Engineer: The target is a Planctomycetia recombinase, possibly just one domain of it. The site spans two helices and a glycine-rich turn, mixing greasy side chains with charged ones. How does a minibinder cover the first kind while accommodating the second?

The target sequence is MSLKVVLTHLAEYDLMNAGDWYQERAGGGFKFASRVREALEQVGAMPEIHPVVHADVRRGRIRGYPYLFYYRVRTDRVEVIAILHGRRSDDAWEARL

The binder starts as MTEEQRKEIEELLEELEEIFAAVAESGSDSEIARRVKRVVFEALRAVLLEYASGKLDEASEEEYQEVKNELSEALEEARELLEEFLEELEEEEQ

Here is the predicted structure of the unmutated complex.
């Protein structure tokens, strides 16, 4: 029923950097990770829930955080290509296409 | 991993994070405070990427036991250091 969700290497780096940032400053890396998990489970179950913002790339939001994630729907999986702070997002993820 | 096993891991992660947060909120930069935060930070960092991405759900029984044991050991150490930290704070208030 749901598609497997896979992160690209750059998206994994994005996730690790964001999680480290929250954890190092005040703790909260687990809370952030839980919200990311929730978002990824949702797009695995409903791949087309979020609108296309560029070509075949769709954009969702991490609930409660100023982070956006960008993904593409493949035949057999959802591929997450970026997880970026909303202030930084426009040029950074487009360069990965 | 089963849903029950996942909940057990989540509880361990939450407890570790609560210890980190308590020490961070104190504002202390003592050696004990730094040790607590380092123990918790390293334990969480080892697991959180796989947890958030969903990769941990695919863990074998052996992988689940290894993760659970590592988190449990970190939690035990963090709790012992937290007690030392709290004693340090009480002594500083005298």
């Amino acid at each position: 029923m749901s598609l497997k969700v896979v992160l690209t290497h750059l998206a994994e780096y994005d996730l690790m950097n964001a999680g480290d940032w929250y954890q190092e400053r005040a703790g909260g890396g687990f809370k952030f990770a839980s919200r990311v998990r929730e978002a990824l489970e949702q797009v695995g179950a409903m791949p087309e829930i979020h609108p296309v913002v560029h070509a075949d790339v769709r954009r969702g939001r991490i609930r409660g955080y100023p982070y956006l994630f960008y993904y593409r729907v493949r035949t057999d999986r959802v591929e997450v290509i970026a997880i970026l702070h909303g202030r930084r997002s426009d040029d950074a993820w487009e360069a990965r296409l | 991993m089963t849903e029950e096993q996942r909940k057990e891991i989540e509880e361990l992660l939450e407890e570790l994070e609560e210890i980190f947060a308590a020490v961070a909120e104190s504002g202390s930069d003592s050696e004990i405070a730094r040790r607590v935060k380092r123990v918790v930070f390293e334990a969480l960092r080892a697991v959180l990427l796989e947890y958030a991405s969903g990769k941990l759900d695919e863990a074998s029984e052996e992988e689940y036991q290894e993760v659970k044991n590592e988190l449990s050991e970190a939690l035990e150490e963090a709790r012992e250091l937290l007690e030392e930290f709290l004693e340090e704070l009480e002594e500083e208030e005298q």

Analyst: It begins by laying two helices across the site. All the structures and binding outcomes here come from computation, and none is a measurement. Each mutant of the binder is compared with the parent sequence, meaning the best design so far.

Engineer: What does Glu17Thr+Ala52Trp do, with one mutation in each helix?

Analyst: The modelled interaction gets much weaker, and no reliable pose emerges. Glu17 hydrogen-bonds to the target backbone from Gly28 to Lys31, while Ala52 nestles against target Leu15, Ala33 and Val36. Threonine may fall short of that backbone, or tryptophan may be too bulky.

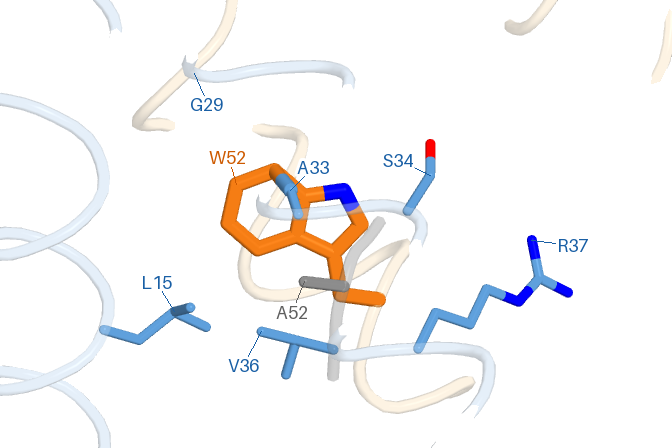
Ala52Trp near target Leu15, Ala33 and Val36, with the old side chain gray, the new one orange and target residues blue. Each close-up shows one of several predicted models, with close polar atoms joined by dashes; the text counts only contacts that most of the models share.

Engineer: And Glu17Asp+Leu44Ile, again one in each helix?

Analyst: This is predicted to improve binding, so it becomes the parent sequence. Asp17 hydrogen-bonds to target Gln23 and the Gly28 backbone, while Ile44 grazes target Gln23 and now Phe30. A shorter acid may fit the turn better, though either mutation could be responsible.

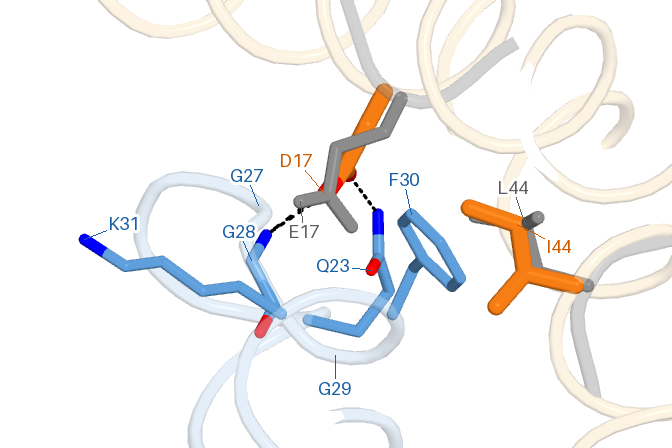
Glu17Asp+Leu44Ile beside target Gln23, Gly28 and Phe30.

Engineer: What about Tyr51Gln+Ala52Tyr, neighbors in the second helix?

Analyst: Predicted binding is severely impaired, leaving no trustworthy pose. The Tyr51 ring normally lies across target Phe30, Ala33, Ser34 and Arg37. Removing it while crowding the space at binder position 52 could disrupt the fit twice over.

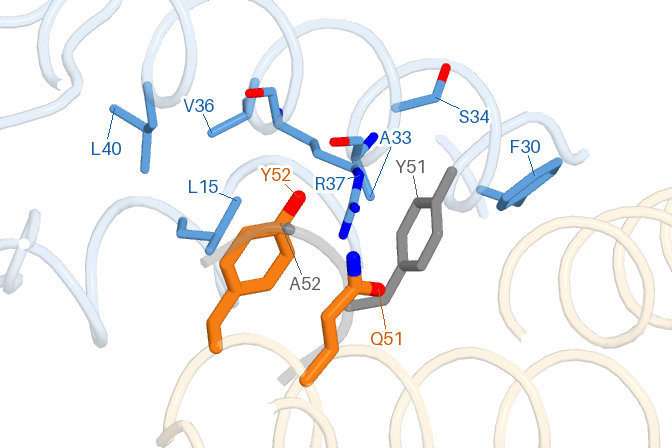
Tyr51Gln+Ala52Tyr laid onto the parent's pose, near target Phe30, Ala33 and Arg37.

Engineer: Phe41Arg+Asp57Lys puts positive charge in the second helix and the following loop. What happens?

Analyst: The modelled interaction gets far weaker. Arg41 forms a salt bridge with target Glu24, and Lys57 with target Glu41. But the Phe41 ring no longer covers target Asp20, Gln23 and Glu24, and the Asp57 bridge to target Arg37 is gone. Exposed ion pairs compete with water and probably cannot repay those losses.

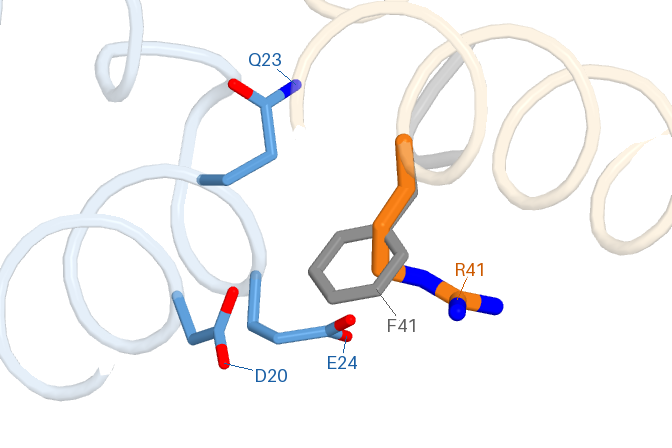
Phe41Arg beside target Asp20, Gln23 and Glu24.

Engineer: How does Arg45Lys+Leu49Ile fare in the second helix?

Analyst: It is predicted to impair binding. Lys45 keeps arginine's contact with target Met16 and its salt bridge to Asp20, and Ile49 reaches target Leu15 and Met16 as well as Glu12. These contacts don't explain the decline.

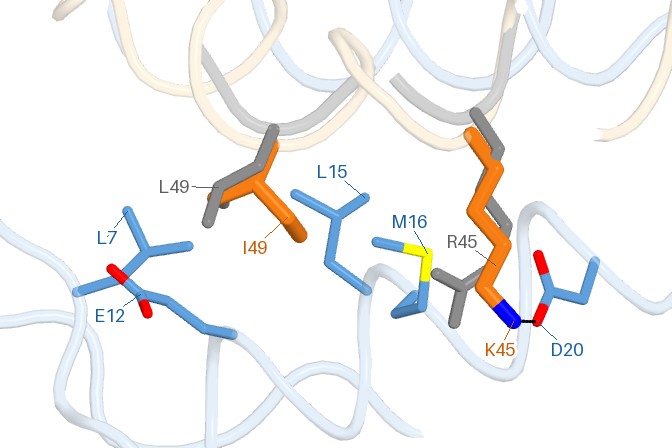
Arg45Lys+Leu49Ile facing target Glu12, Leu15, Met16 and Asp20.

Engineer: And Leu48Val+Asp57Gly, trimming the second helix and the loop?

Analyst: The modelled interaction gets weaker. Val48 still meets target Met16 and Ala33, but Gly57 has no lasting contact. Losing the bridge to target Arg37 is a plausible cause, as is the smaller hydrophobic surface of valine.

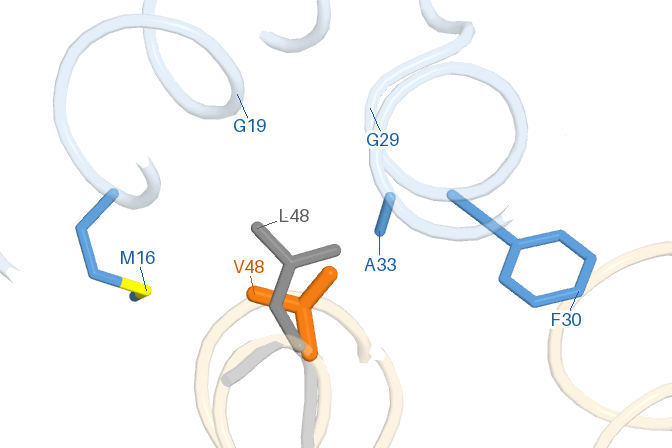
Leu48Val near target Met16 and Ala33.

Engineer: What comes of Leu49Arg+Ala52Glu in the second helix?

Analyst: Binding is predicted to be badly impaired, with no dependable pose. Arginine replaces a leucine resting on target Glu12, and glutamate brings charge toward the nonpolar target Leu15, Ala33 and Val36. All three larger replacements for Ala52 coincide with a lost pose, suggesting little room there, although each has a companion mutation.

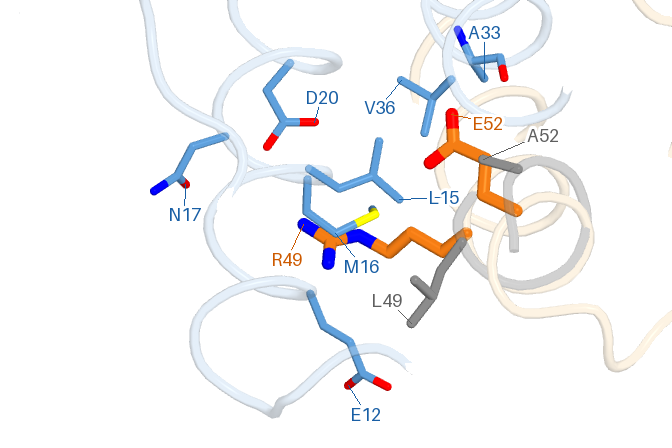
Leu49Arg+Ala52Glu laid onto the parent's pose, near target Glu12, Leu15 and Val36.

Engineer: What about Arg6Lys+Glu10Thr, early in the first helix?

Analyst: The modelled interaction weakens. Lys6 no longer stays near the like-charged target Arg37, which ought to help, but Thr10 only brushes target Phe30, where Glu10 rests firmly. The carbon chain of glutamate may be useful cover for that ring.

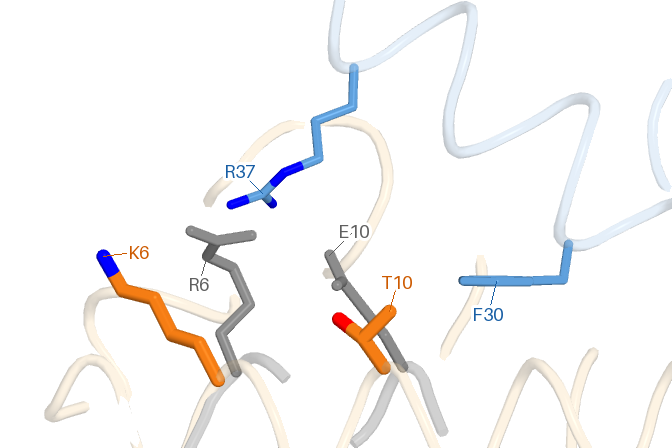
Arg6Lys+Glu10Thr near target Phe30 and Arg37.

Engineer: And Leu13Val+Glu14Arg, a turn further along?

Analyst: Predicted binding is essentially unchanged, and the parent sequence stays. Val13 meets target Phe30 as leucine does, and Arg14 leans on it more than glutamate does. Meanwhile Leu48 trades target Met16 for Gly29 and Phe30, so gains and losses may cancel.

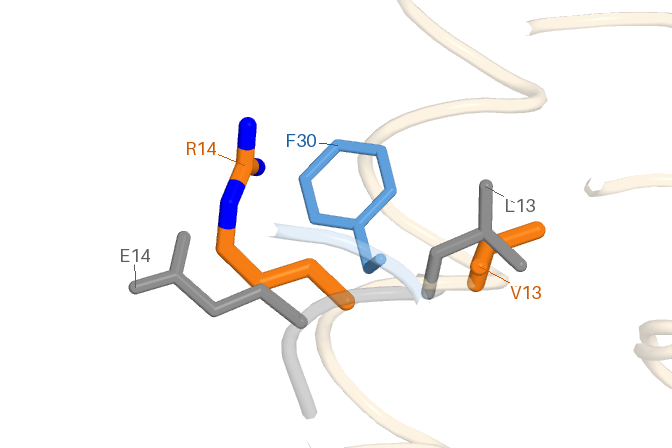
Leu13Val+Glu14Arg around target Phe30.

Engineer: How about Leu13Gly+Phe20Met, also in the first helix?

Analyst: The modelled interaction gets stronger, and both mutations carry forward. Gly13 hardly reaches target Phe30, and Met20 keeps only Gly27 from phenylalanine's broader footprint on the target. However, Arg6 gains a salt bridge to target Glu41, and Asp17 swaps its hydrogen bonds to target Gln23 and Gly28 for one to the Gly29 backbone. Less bulk may let the helix settle differently.

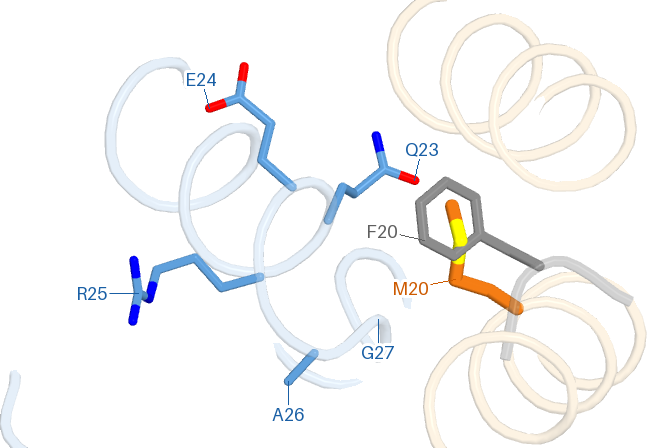
Phe20Met beside target Gln23, Ala26 and Gly27.

Engineer: What does Ile9Glu+Ile44Phe do, with one mutation per helix?

Analyst: It is predicted to impair binding greatly. Glu9 skims target Arg37 instead of Phe30, and Phe44 adds target Gly19 and Gly29 to isoleucine's Gln23 and Phe30. But the pose moves, Glu10 leaves target Phe30, and Phe41 loses a backbone hydrogen bond to target Gln23. The new ring may act as a wedge.

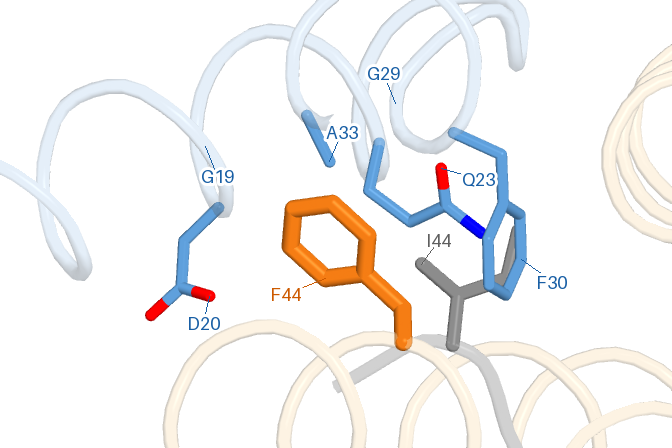
Ile44Phe among target Gly19, Gln23, Gly29 and Phe30.

Engineer: And Met20Leu+Arg45His, in the first and second helices?

Analyst: The modelled interaction gets weaker. Leu20 adds contact with target Gln23, but His45 offers target Asp20 only a hydrogen bond in place of a salt bridge. Histidine is shorter and mostly neutral, so it probably suits that acid less well. Asp17 also loses its bond to target Gly29.

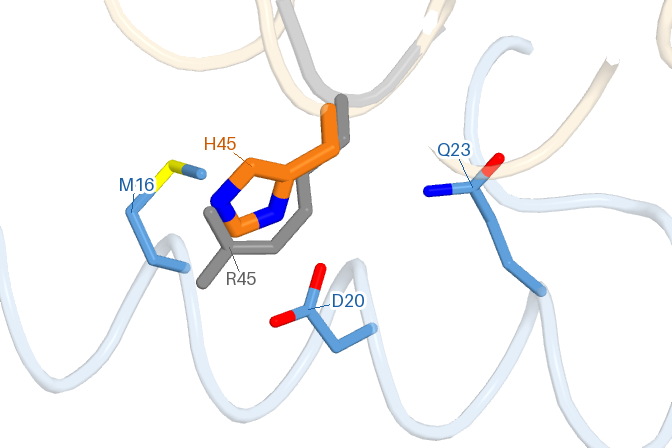
Arg45His near target Met16 and Asp20.

Engineer: What happens with Phe41Ala+Tyr51His in the second helix?

Analyst: Predicted binding is sharply impaired. Ala41 keeps only target Gln23. His51 still meets target Phe30 and Ala33 and hydrogen-bonds to Ser34, but lets go of Arg37. Shrinking both aromatic side chains likely sacrifices too much buried surface.

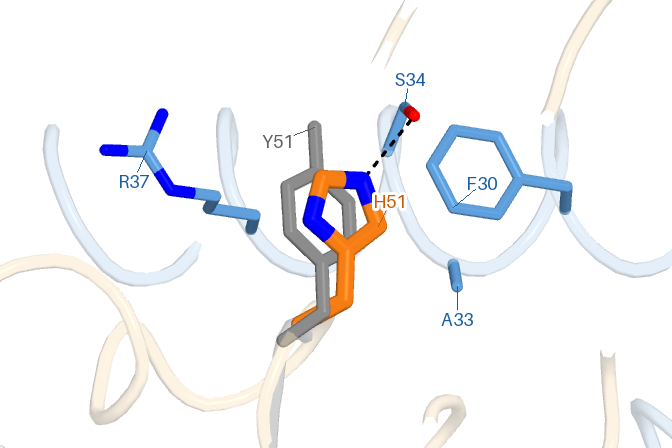
Tyr51His beside target Phe30, Ala33, Ser34 and Arg37.

Engineer: And Glu10His+Asp17Gln in the first helix?

Analyst: The modelled interaction gets much weaker. His10 stays on target Phe30. Gln17 touches more of the turn, yet loses the hydrogen bond to target Gly29. Backbone NH groups at the start of a helix welcome a negative charge, which may explain why a neutral amide serves less well.

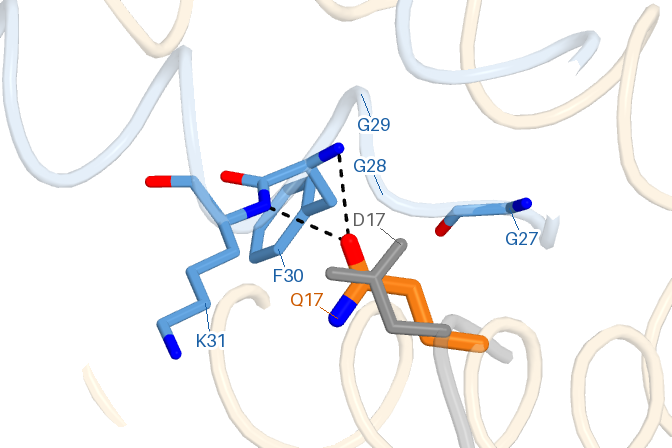
Asp17Gln along target Gly27 to Lys31.

Engineer: How does Gly13Leu+Tyr51Gln do, one in each helix?

Analyst: A large impairment of binding is predicted. Leu13 regains target Phe30, but Asp17 loses its bond to target Gly29. Gln51 keeps target Phe30 and hydrogen-bonds to Ser34, while giving up Ala33 and Arg37. As with histidine, that polar bond seems a poor trade for tyrosine's coverage.

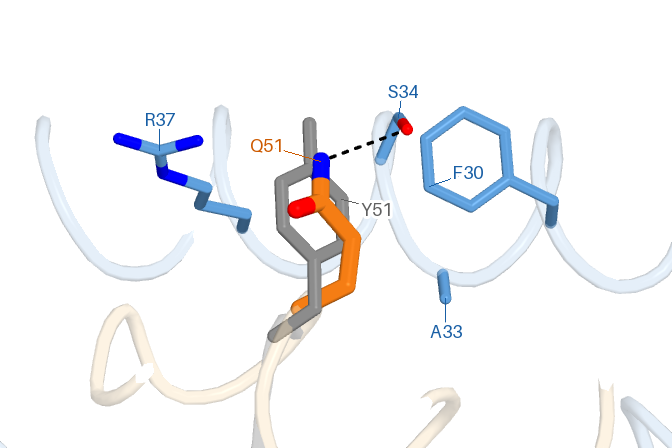
Tyr51Gln near target Phe30, Ser34 and Arg37.

Engineer: What about Val40Pro+Phe41Gln in the second helix?

Analyst: The modelled interaction becomes far weaker. Pro40 presses closer to target Gln23 than valine does, but proline can distort a helix. Gln41 exchanges the ring's broad contact for a hydrogen bond to target Glu24. Arginine, alanine and glutamine here all accompany large losses, which points to Phe41 without isolating it.

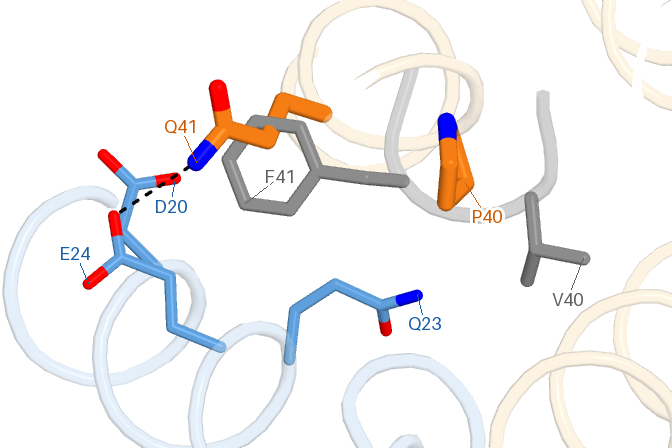
Val40Pro+Phe41Gln facing target Asp20, Gln23 and Glu24.

Engineer: And Ala24Ile+Ser53Thr, in the first and second helices?

Analyst: This is predicted to improve binding, and it becomes the parent sequence. Ile24 rests on target Arg25 and Ala26, where alanine only grazes Ala26, and Thr53 settles against target Leu7, which serine just brushes. Extra carbon at the edges apparently outweighs the loss of a salt bridge between binder Lys55 and target Glu12.

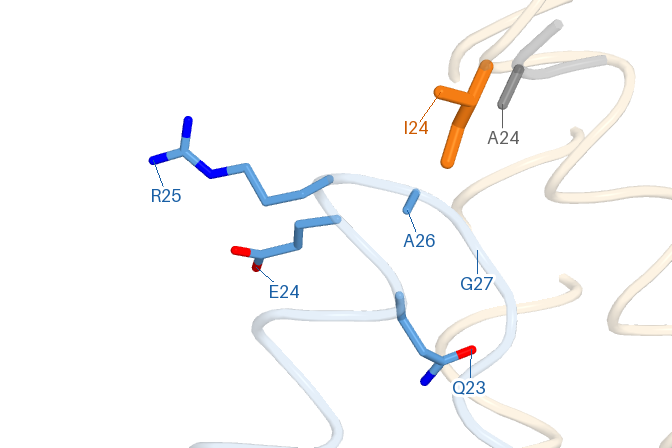
Ala24Ile beside target Arg25 and Ala26.

Engineer: What does Gly13Ile+Asp17Glu do in the first helix?

Analyst: The modelled interaction weakens greatly. Ile13 contacts target Phe30, and Glu17 bonds to the target backbone at Gly29 and Phe30 but misses Lys31. Ile24 and Ile44 also lose contacts. Glutamate keeps the charge, so added length at one or both positions may hold the binder away.

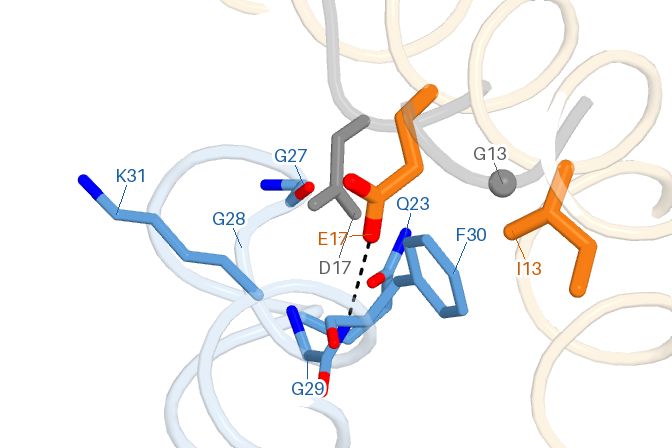
Gly13Ile+Asp17Glu near target Gly29, Phe30 and Lys31.

Engineer: And Glu10His+Tyr51Lys, one in each helix?

Analyst: It is predicted to impair binding. His10 only skims target Phe30. Lys51 covers target Phe30, Ala33 and Ser34, presumably mimicking part of the ring with its carbon chain, but loses Arg37, whose positive charge it shares.

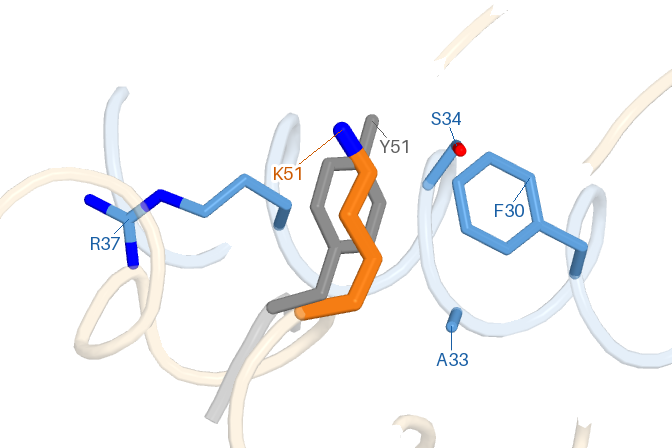
Tyr51Lys beside target Phe30, Ala33, Ser34 and Arg37.

Engineer: Which design comes out best overall?

Analyst: The one carrying Leu13Gly+Glu17Asp+Phe20Met+Ala24Ile+Leu44Ile+Ser53Thr. Its modelled interaction is much stronger than that of the starting design, and its interface is confidently predicted.

Its sequence is MTEEQRKEIEELGEELDEIMAAVIESGSDSEIARRVKRVVFEAIRAVLLEYATGKLDEASEEEYQEVKNELSEALEEARELLEEFLEELEEEEQ

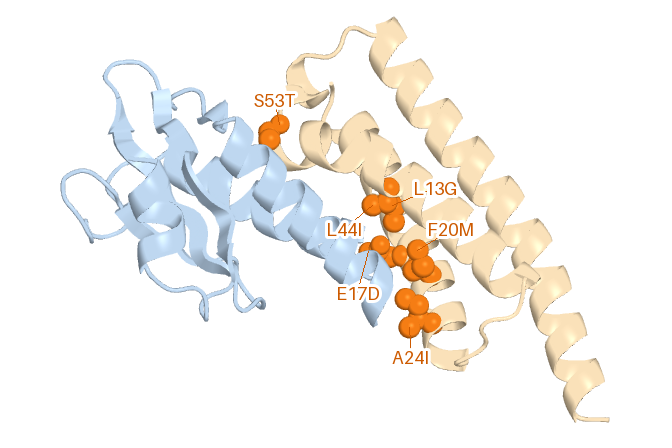
The final complex, with the target pale blue, the binder pale orange and side chains that differ from the start as orange spheres.

Engineer: So what does this target want from a binder?

Analyst: Because the mutations come in pairs, each preference is an inference. The predictions favor two aromatic anchors: Phe41 over target Asp20, Gln23 and Glu24, and Tyr51 across target Phe30, Ala33, Ser34 and Arg37. They favor a short acid, Asp17, against the target backbone from Gly29 to Lys31, with little bulk at binder position 13 and flexible methionine at 20.

Aliphatic Ile44 and Leu48 suit the middle, and tiny Ala52 suits target Ala33 and Val36. Arg45 pairs with target Asp20, Asp57 pairs with target Arg37, and Glu10 covers target Phe30. At the edges, Ile24 and Thr53 add modest nonpolar contact.

The predictions argue against enlarging binder positions 44 and 52, lengthening or neutralizing Asp17, and trading either aromatic anchor for a new hydrogen bond or salt bridge.